Mutational analysis of a minibinder against a DUF4262 domain-containing protein

The target was a DUF4262 domain-containing protein from Alphaproteobacteria.

Target sequence: MSFWKAWRSWRRDAAAQPDPAMLAIAEAISRNLAILGLFVDSKQYGRGFFEIKASTSPRLITTPDGTEASGIALLLAGGYEPPTLVFEQINSLQRGLGRAMVEVVIAGVKERPGAFGRLRVNDLSPRLQDGRRWWEHVAAAHPEFEWVITHEEPFGSAPPT

Starting binder sequence: MTDEIAERLLDEFFKELGIDEEDAYEIKKKFYKASKRKRKKIFKVLSRGIDMADDGSKDKYEVYRAFLDMVLHRYLGI

Predicted complex (target, then binder):
């Protein structure tokens, strides 16, 4: 079987049989973000991997340097051990919306207690000088999870920029 | 600069997933034809995949597959 035939078969099989807990959480998170008034997109990769983007913009602008929109980007890594939800990006132009987006995401995770043992923050916004402190306050409010709060380098041991 | 690092990351994925040089060449060709903005997004996705694979996953192969599929499907139209 050619590599690409096997790859497309894997993609098809995974899409047909999603991890039920991860699908349920992805749907709950998407619903909760939509209730906040955000445009939401959810995509599945593999059985237990979901990418969710939500934004006040219909173009789903979620980057920290976007001045036009607030948004959040998530990776549900259910195939990971332990299963991990990743906060990839967050940007808010409105007071309190950033925390609200995070809280409704966590509420969605809690609809399946124990499905995620780890919440990871991959903050890609170096301009948020208090970003680690902000996330530490969020983590303190949800102590039942193992929190991993990182300040990411672009590639492994690459020189600092 | 990030393009060169992204290519090295792609090579890591190809190695872990057993993707031969001919298929790897086709993926790299599509990578370099993508816009600069897409190439930067691809770099960030590949970096995330490496970090997660190194962070103690039991099934590194599934992590590499999922993240490469995200690149192929979302950004390269495969």
């Amino acid at each position: 079987m050619s590599f690409w035939k096997a790859w497309r078969s894997w993609r098809r099989d995974a899409a047909a049989q999603p991890d039920p807990a991860m699908l349920a959480i992805a749907e709950a998170i998407s619903r909760n973000l939509a209730i906040l008034g955000l445009f939401v997109d959810s995509k599945q990769y593999g059985r237990g991997f979901f990418e969710i983007k939500a934004s006040t913009s219909p173009r789903l602008i979620t980057t920290p340097d976007g001045t036009e929109a607030s948004g959040i980007a998530l990776l549900l890594a259910g195939g990971y051990e332990p299963p991990t939800l990743v906060f990839e990006q967050i940007n808010s132009l409105q007071r309190g919306l950033g925390r609200a987006m995070v809280e409704v995401v966590i509420a969605g995770v809690k609809e399946r207690p124990g499905a995620f043992g780890r919440l990871r923050v991959n903050d890609l916004s170096p301009r948020l000088q208090d970003g680690r402190r902000w996330w530490e306050h969020v983590a303190a409010a949800h102590p039942e999870f193992e929190w991993v709060i990182t300040h990411e380098e672009p590639f492994g041991s690459a020189p600092p920029t | 600069m990030t393009d060169e690092i992204a290519e090295r990351l792609l090579d890591e994925f190809f190695k872990e997933l057993g993707i031969d040089e001919e298929d790897a060449y086709e993926i790299k060709k599509k990578f370099y034809k993508a816009s600069k903005r897409k190439r930067k997004k691809i770099f960030k996705v590949l970096s995330r995949g490496i970090d997660m694979a190194d962070d103690g996953s039991k099934d590194k192969y599934e992590v590499y597959r999922a993240f490469l599929d995200m690149v192929l499907h979302r950004y390269l139209g495969i």

All structures and binding effects described here were predicted by computation, and none was measured.

Step 1. R65Y changed an arginine in binder helix 4 that lay against target W7 and W10. Predicted affinity rose over the starting design, and the variant became the template, the best design so far. Y65 kept both tryptophan contacts, reached target F3 and formed a hydrogen bond to the W7 backbone. An aromatic ring probably suited this aromatic-rich target helix better than a flexible, charged chain.

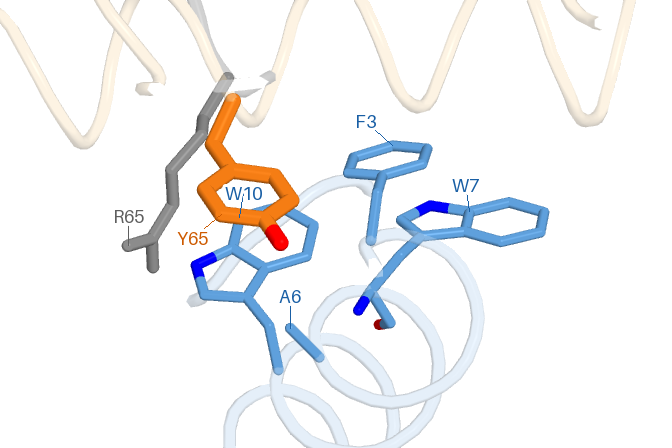
R65Y is shown with target F3, A6, W7 and W10, with the old side chain in gray, the new one in orange and target residues in blue. Only one of the repeated predictions is pictured each time, with dashes for its possible hydrogen bonds; the description keeps to bonds found in a majority of the models.

Step 2. G56N and M70R altered a loop glycine that grazed target E81 and a helix 4 methionine resting on target Y45. The pair scored above the template and replaced it. N56 made fuller contact with E81, while R70 retained Y45 and added salt bridges to target E51 and E88. Charge pairing with these strand glutamates was a plausible benefit, although neither mutation was tested alone.

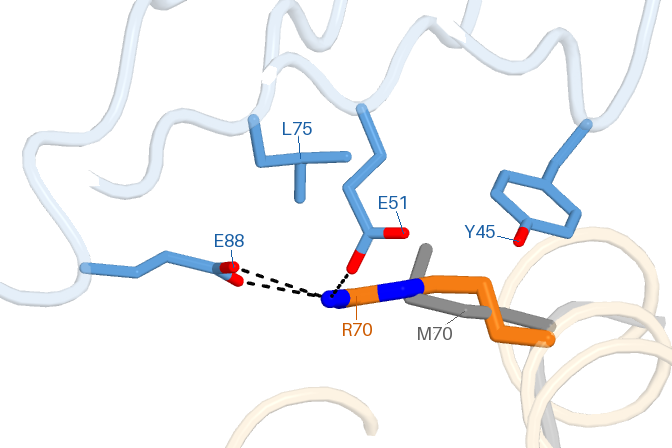
M70R is shown with target Y45, E51, L75 and E88.

Step 3. M52F, R70K and I78L were combined. In helix 3, M52 touched target Y80 and V86 and hydrogen-bonded to Y80 through its backbone. R70 bridged target E51 and E88, and the terminal I78 met target W4 and W7. Predicted affinity fell, so the template stood. F52 contacted target L75 and Y80 without the hydrogen bond, K70 bridged only E51, and L78 kept the isoleucine's partners. Either lost polar interaction could have mattered.

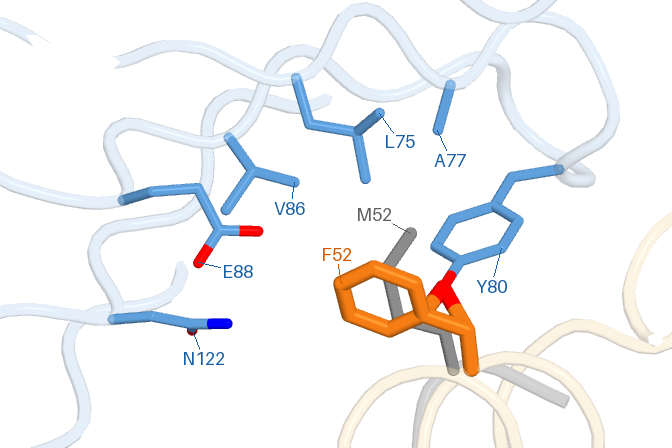
M52F is shown with target L75, A77, Y80, V86, E88 and N122.

Step 4. V63F and R70M both lay in helix 4, where V63 contacted target F49 and Y80 and R70 held its glutamate salt bridges. This variant scored below the template and was dropped. F63 found no additional partner, and M70 retained only target Y45. The missing salt bridges were a likely cost, though the bulk of F63 may also have contributed.

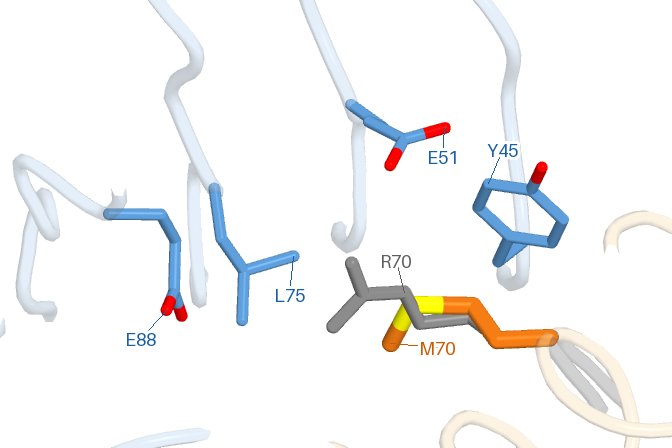
R70M is shown with target Y45, E51, L75 and E88.

Step 5. D55E lengthened a helix 3 aspartate that touched target Y80 and paired with target R120, while Y65H replaced the tyrosine lying against target F3, W7 and W10. Predicted affinity fell, and neither was kept. E55 lost the salt bridge and only brushed Y80. H65 gained a hydrogen bond to W10 but no longer reached F3, and binder D23 lost its hydrogen bonds to target F3 and W4. Both sites appeared to loosen, so neither mutation could be singled out.

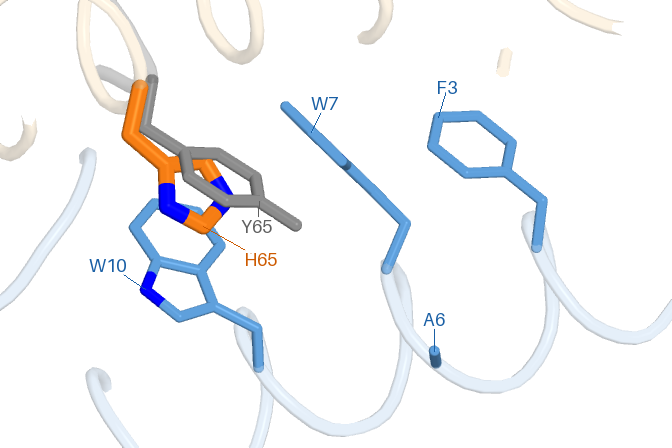
Y65H is shown with target F3, A6, W7 and W10.

Step 6. K44N changed a helix 3 lysine with no persistent target contact. Predicted affinity was essentially unchanged, and the template was retained. N44 was equally detached, suggesting that these polar side chains contributed little to the interface.

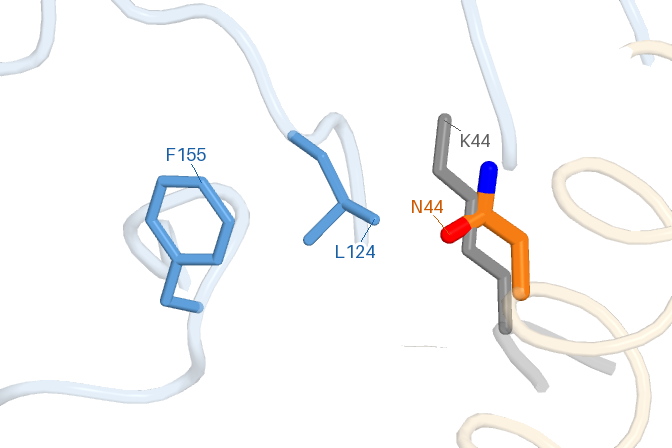
K44N is shown with target L124 and F155.

Step 7. I27Y and N56M replaced a helix 2 isoleucine in contact with target F3 and W4 and the loop asparagine beside target E81. Predicted affinity fell sharply, and the pair was discarded. The binder could not be placed reliably, leaving no contacts to interpret. Tyrosine may have crowded the aromatic residues, or methionine may have been a poor neighbor for glutamate.

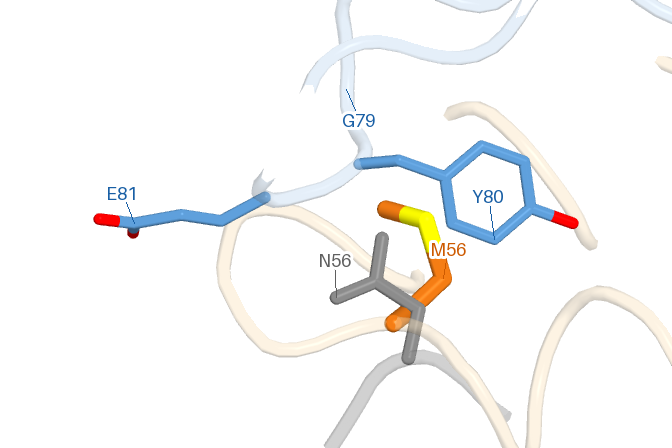
N56M is shown with target G79, Y80 and E81.

Step 8. L72F enlarged a helix 4 leucine that touched target F3 and W7. The variant scored level with the template and was not adopted. F72 additionally reached target W4, but binder L68 lost contact with F3, and binder D69 and H73 packed less against target R11. These gains and losses may have cancelled.

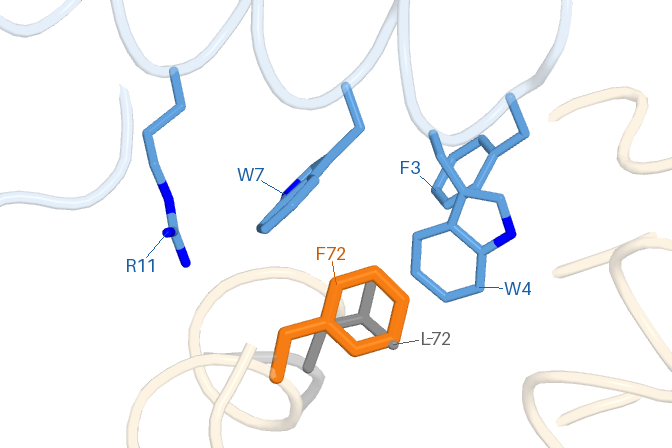
L72F is shown with target F3, W4, W7 and R11.

Step 9. M52Q, A53G, N56Q and E62L spanned the end of helix 3 through the start of helix 4. M52 contacted target Y80 and V86, A53 grazed Y80, N56 met target E81, and E62 lay against target F49. The variant scored far below the template and was set aside. No dependable binding geometry emerged. A polar glutamine on a hydrophobic patch and a helix-weakening glycine were possible causes, but the mutations could not be separated.

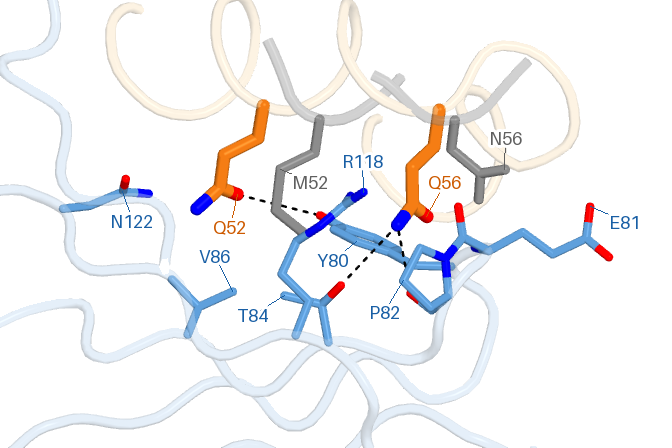
M52Q and N56Q are shown with target Y80, E81, P82, T84, V86, R118 and N122.

Step 10. R48P removed a helix 3 arginine paired with target E88. In helix 4, L72Q replaced the leucine against target F3 and W7, and R74K replaced an arginine paired with target E51. A large fall in predicted affinity left the template in place. The modelled complex was too uncertain to show a cause. Proline could have broken helix 3, and glutamine could have weakened the hydrophobic contact with the aromatic residues.

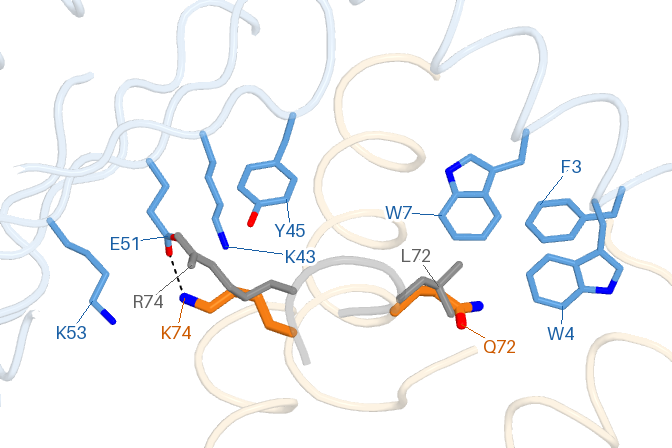
R74K and L72Q are shown with target F3, W4, W7, K43, Y45, E51 and K53.

Step 11. M52F and E62I changed the methionine on target Y80 and V86 and the glutamate beside target F49. The pair scored far below the template and was rejected. The binder's position was again unresolved. Because F52 had allowed a defined complex in step 3, and step 9 had also made position 62 hydrophobic, loss of the glutamate was a reasonable but unproven suspect.

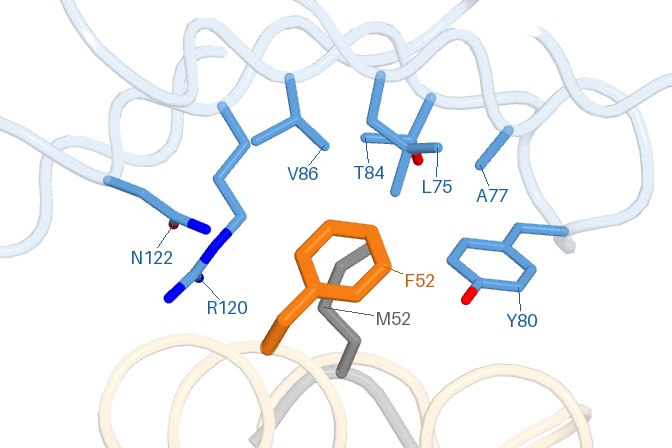
M52F is shown with target L75, A77, Y80, T84, V86, R120 and N122.

Step 12. M52F was combined with V63I, H73T and R74N in helix 4. In the template, M52 contacted target Y80 and V86, V63 target F49 and Y80, H73 target R11, and R74 target E51. Predicted affinity rose, and all were carried forward. F52 now lay against target F49 and A77, while I63 kept the valine's partners. T73 hydrogen-bonded to R11 and touched target K43 and Y45, and N74 hydrogen-bonded to E51 and target K53. Binder D59 and E62 also gained salt bridges to target R47. A neutral amide may have suited the mixed charges of E51 and K53, and the fit of F52 appeared to depend on its neighbors, but no mutation was isolated.

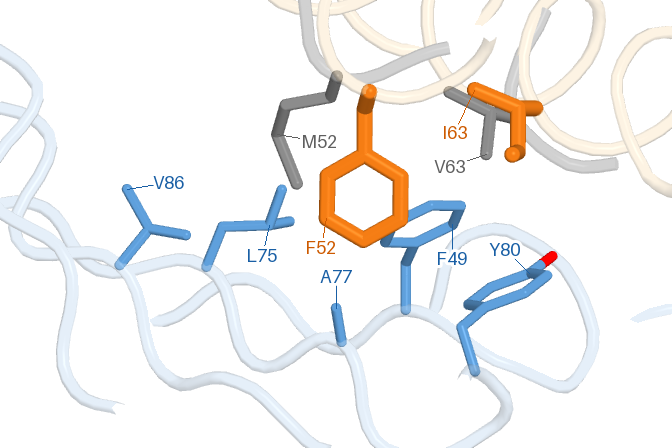
M52F and V63I are shown with target F49, L75, A77, Y80 and V86.

Step 13. K41H replaced a helix 3 lysine hydrogen-bonded to the backbone of target P64, and A66M enlarged a helix 4 alanine nestled among target W10, Y45 and F49. Predicted affinity fell steeply, and the template was kept. H41 only skimmed target T63, and M66 lost Y45. Binder D59, I63 and T73 also lost interactions with target R47, F49 and R11, respectively. Methionine may have pushed helix 4 out of position, although the lost hydrogen bond at position 41 could also have counted.

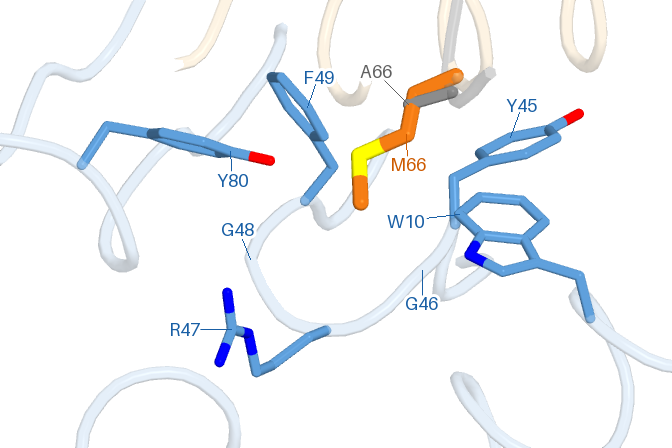
A66M is shown with target W10, Y45, G46, R47, G48, F49 and Y80.

Step 14. I5E, R48L and E62D were introduced together. I5 in helix 1 had no stable target contact, R48 now only brushed target E88 and N122, and E62 paired with target R47. The variant scored above the template and succeeded it. L48 settled against E88 and target R120, binder D51 gained a salt bridge to R120, and binder K44 reached target L124. E5 stayed detached, and D62 lost the R47 bridge. Removing a positive charge near R120 may have helped helix 3 fit more closely, though the contributions were not separated.

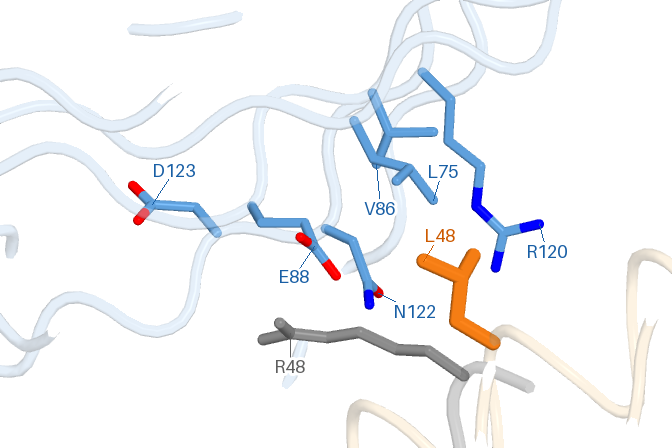
R48L is shown with target L75, V86, E88, R120, N122 and D123.

Step 15. L68K and L72F replaced helix 4 leucines, the first touching target F3 and the second F3 and W7. Predicted affinity fell markedly, and the pair was abandoned. The prediction gave no trustworthy arrangement of the complex. Since L72F alone had been neutral on an earlier template, a charged lysine beside the aromatic cluster was the likelier cause.

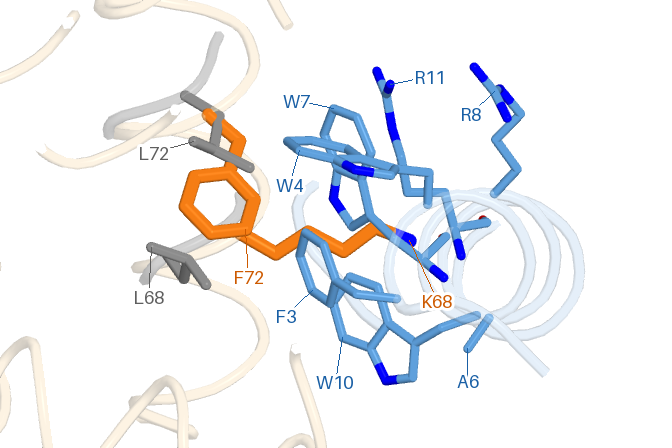
L72F and L68K are shown with target F3, W4, A6, W7, R8, W10 and R11, with the variant overlaid on the template's pose.

Step 16. D55E and L72F changed an aspartate that by now only grazed target E81 and R118, and the leucine against target F3 and W7. Scoring above the template, this variant took its place. The longer E55 formed a salt bridge with R118, F72 added target W4, and binder T73 hydrogen-bonded to target R11, although binder D23 and L68 lost contact with F3. Neither mutation had been part of an improvement before, so the benefit probably depended on their pairing or on the remodelled interface.

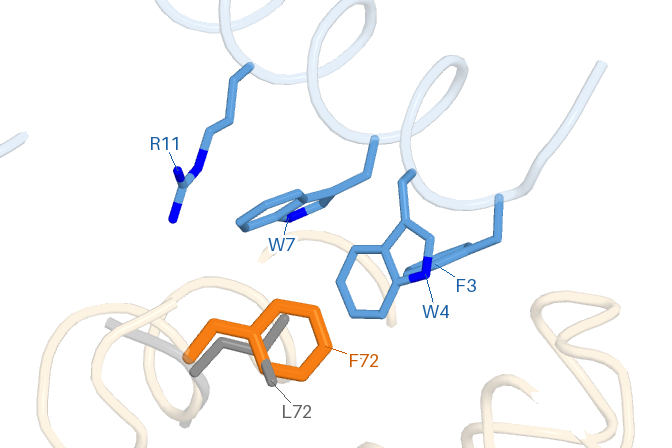
L72F is shown with target F3, W4, W7 and R11.

Step 17. R37N, K44F and D51S all lay in helix 3. R37 formed a salt bridge with target D65, K44 lightly touched target N122, and D51 paired with target R120. Predicted affinity fell, and none was retained. F44 reached target L124 and P154, but both salt bridges disappeared, as did that between binder D59 and target R47. The added hydrophobic contact apparently did not offset the lost charge pairs.

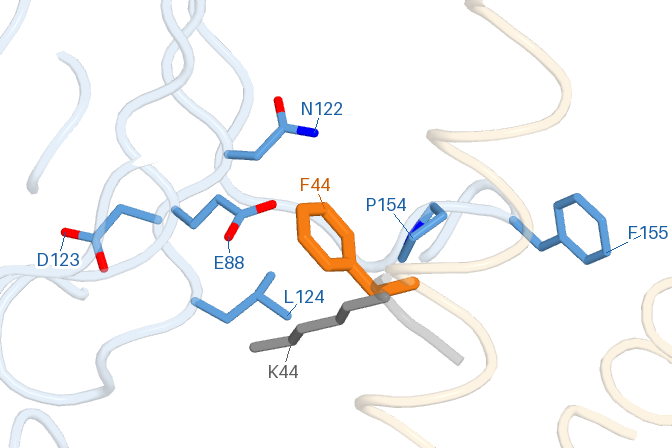
K44F is shown with target E88, N122, D123, L124, P154 and F155.

Step 18. F67M replaced a helix 4 phenylalanine resting on target F49 and L75. Predicted affinity held about steady, and the template remained. M67 kept both partners, although binder L48 lost contact with target E88. The site seemed to accept a large hydrophobic side chain without requiring a ring.

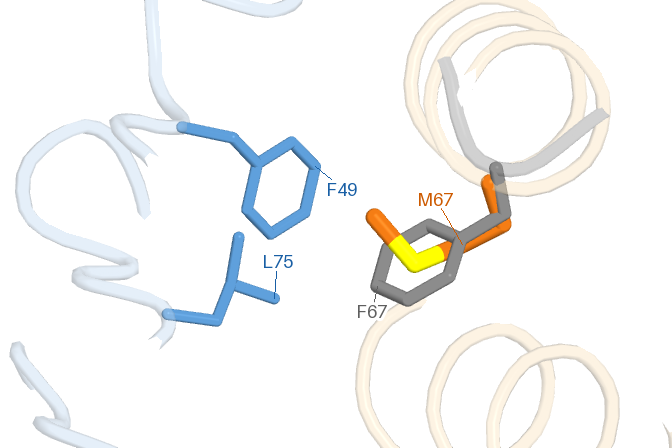
F67M is shown with target F49 and L75.

The best design overall came from step 16 and combined the mutations of steps 1, 2, 12, 14 and 16. Its predicted affinity was far above that of the starting binder, and its interface was modelled with confidence.

Final binder sequence: MTDEEAERLLDEFFKELGIDEEDAYEIKKKFYKASKRKRKKIFKVLSLGIDFADENSKDKYDIYYAFLDRVFTNYLGI

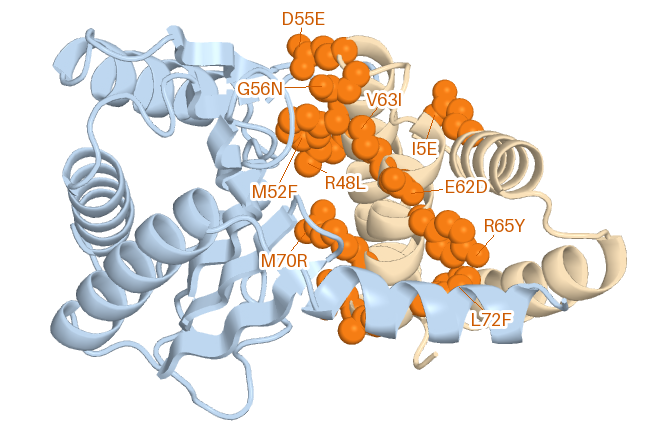
The whole final complex is shown with the target in pale blue, the binder in pale orange and side chains that differ from the start as orange spheres.

The predictions favored aromatic and hydrophobic cover for target F3, W4, W7 and W10, supplied by binder Y65, F72, I27 and I78. Tyrosine at 65 was the only mutation shown to help on its own. Around target Y45, F49, L75, Y80 and V86, the favored binder had hydrophobic residues at 48, 52, 63 and 67 and a small alanine at 66, with methionine an acceptable alternative at 67.

The predictions also favored complementary polar groups around these patches. Binder R70 paired with target E51 and E88, and binder R37 with target D65. Acidic binder residues D51, E55, D59 and D69 met target R120, R118, R47 and R11, respectively, while neutral T73 and N74 supplied hydrogen bonds.

Changes to avoid, inferred from variants with several mutations, were added bulk at 27 or 66, lysine at 68, glutamine at 52 or 72, a hydrophobic residue at 62, proline or glycine substitutions in helix 3, and removal of the charges at 37, 51 or 70. M52F, D55E and L72F each fared differently in different company, so their predicted value depended on the surrounding sequence.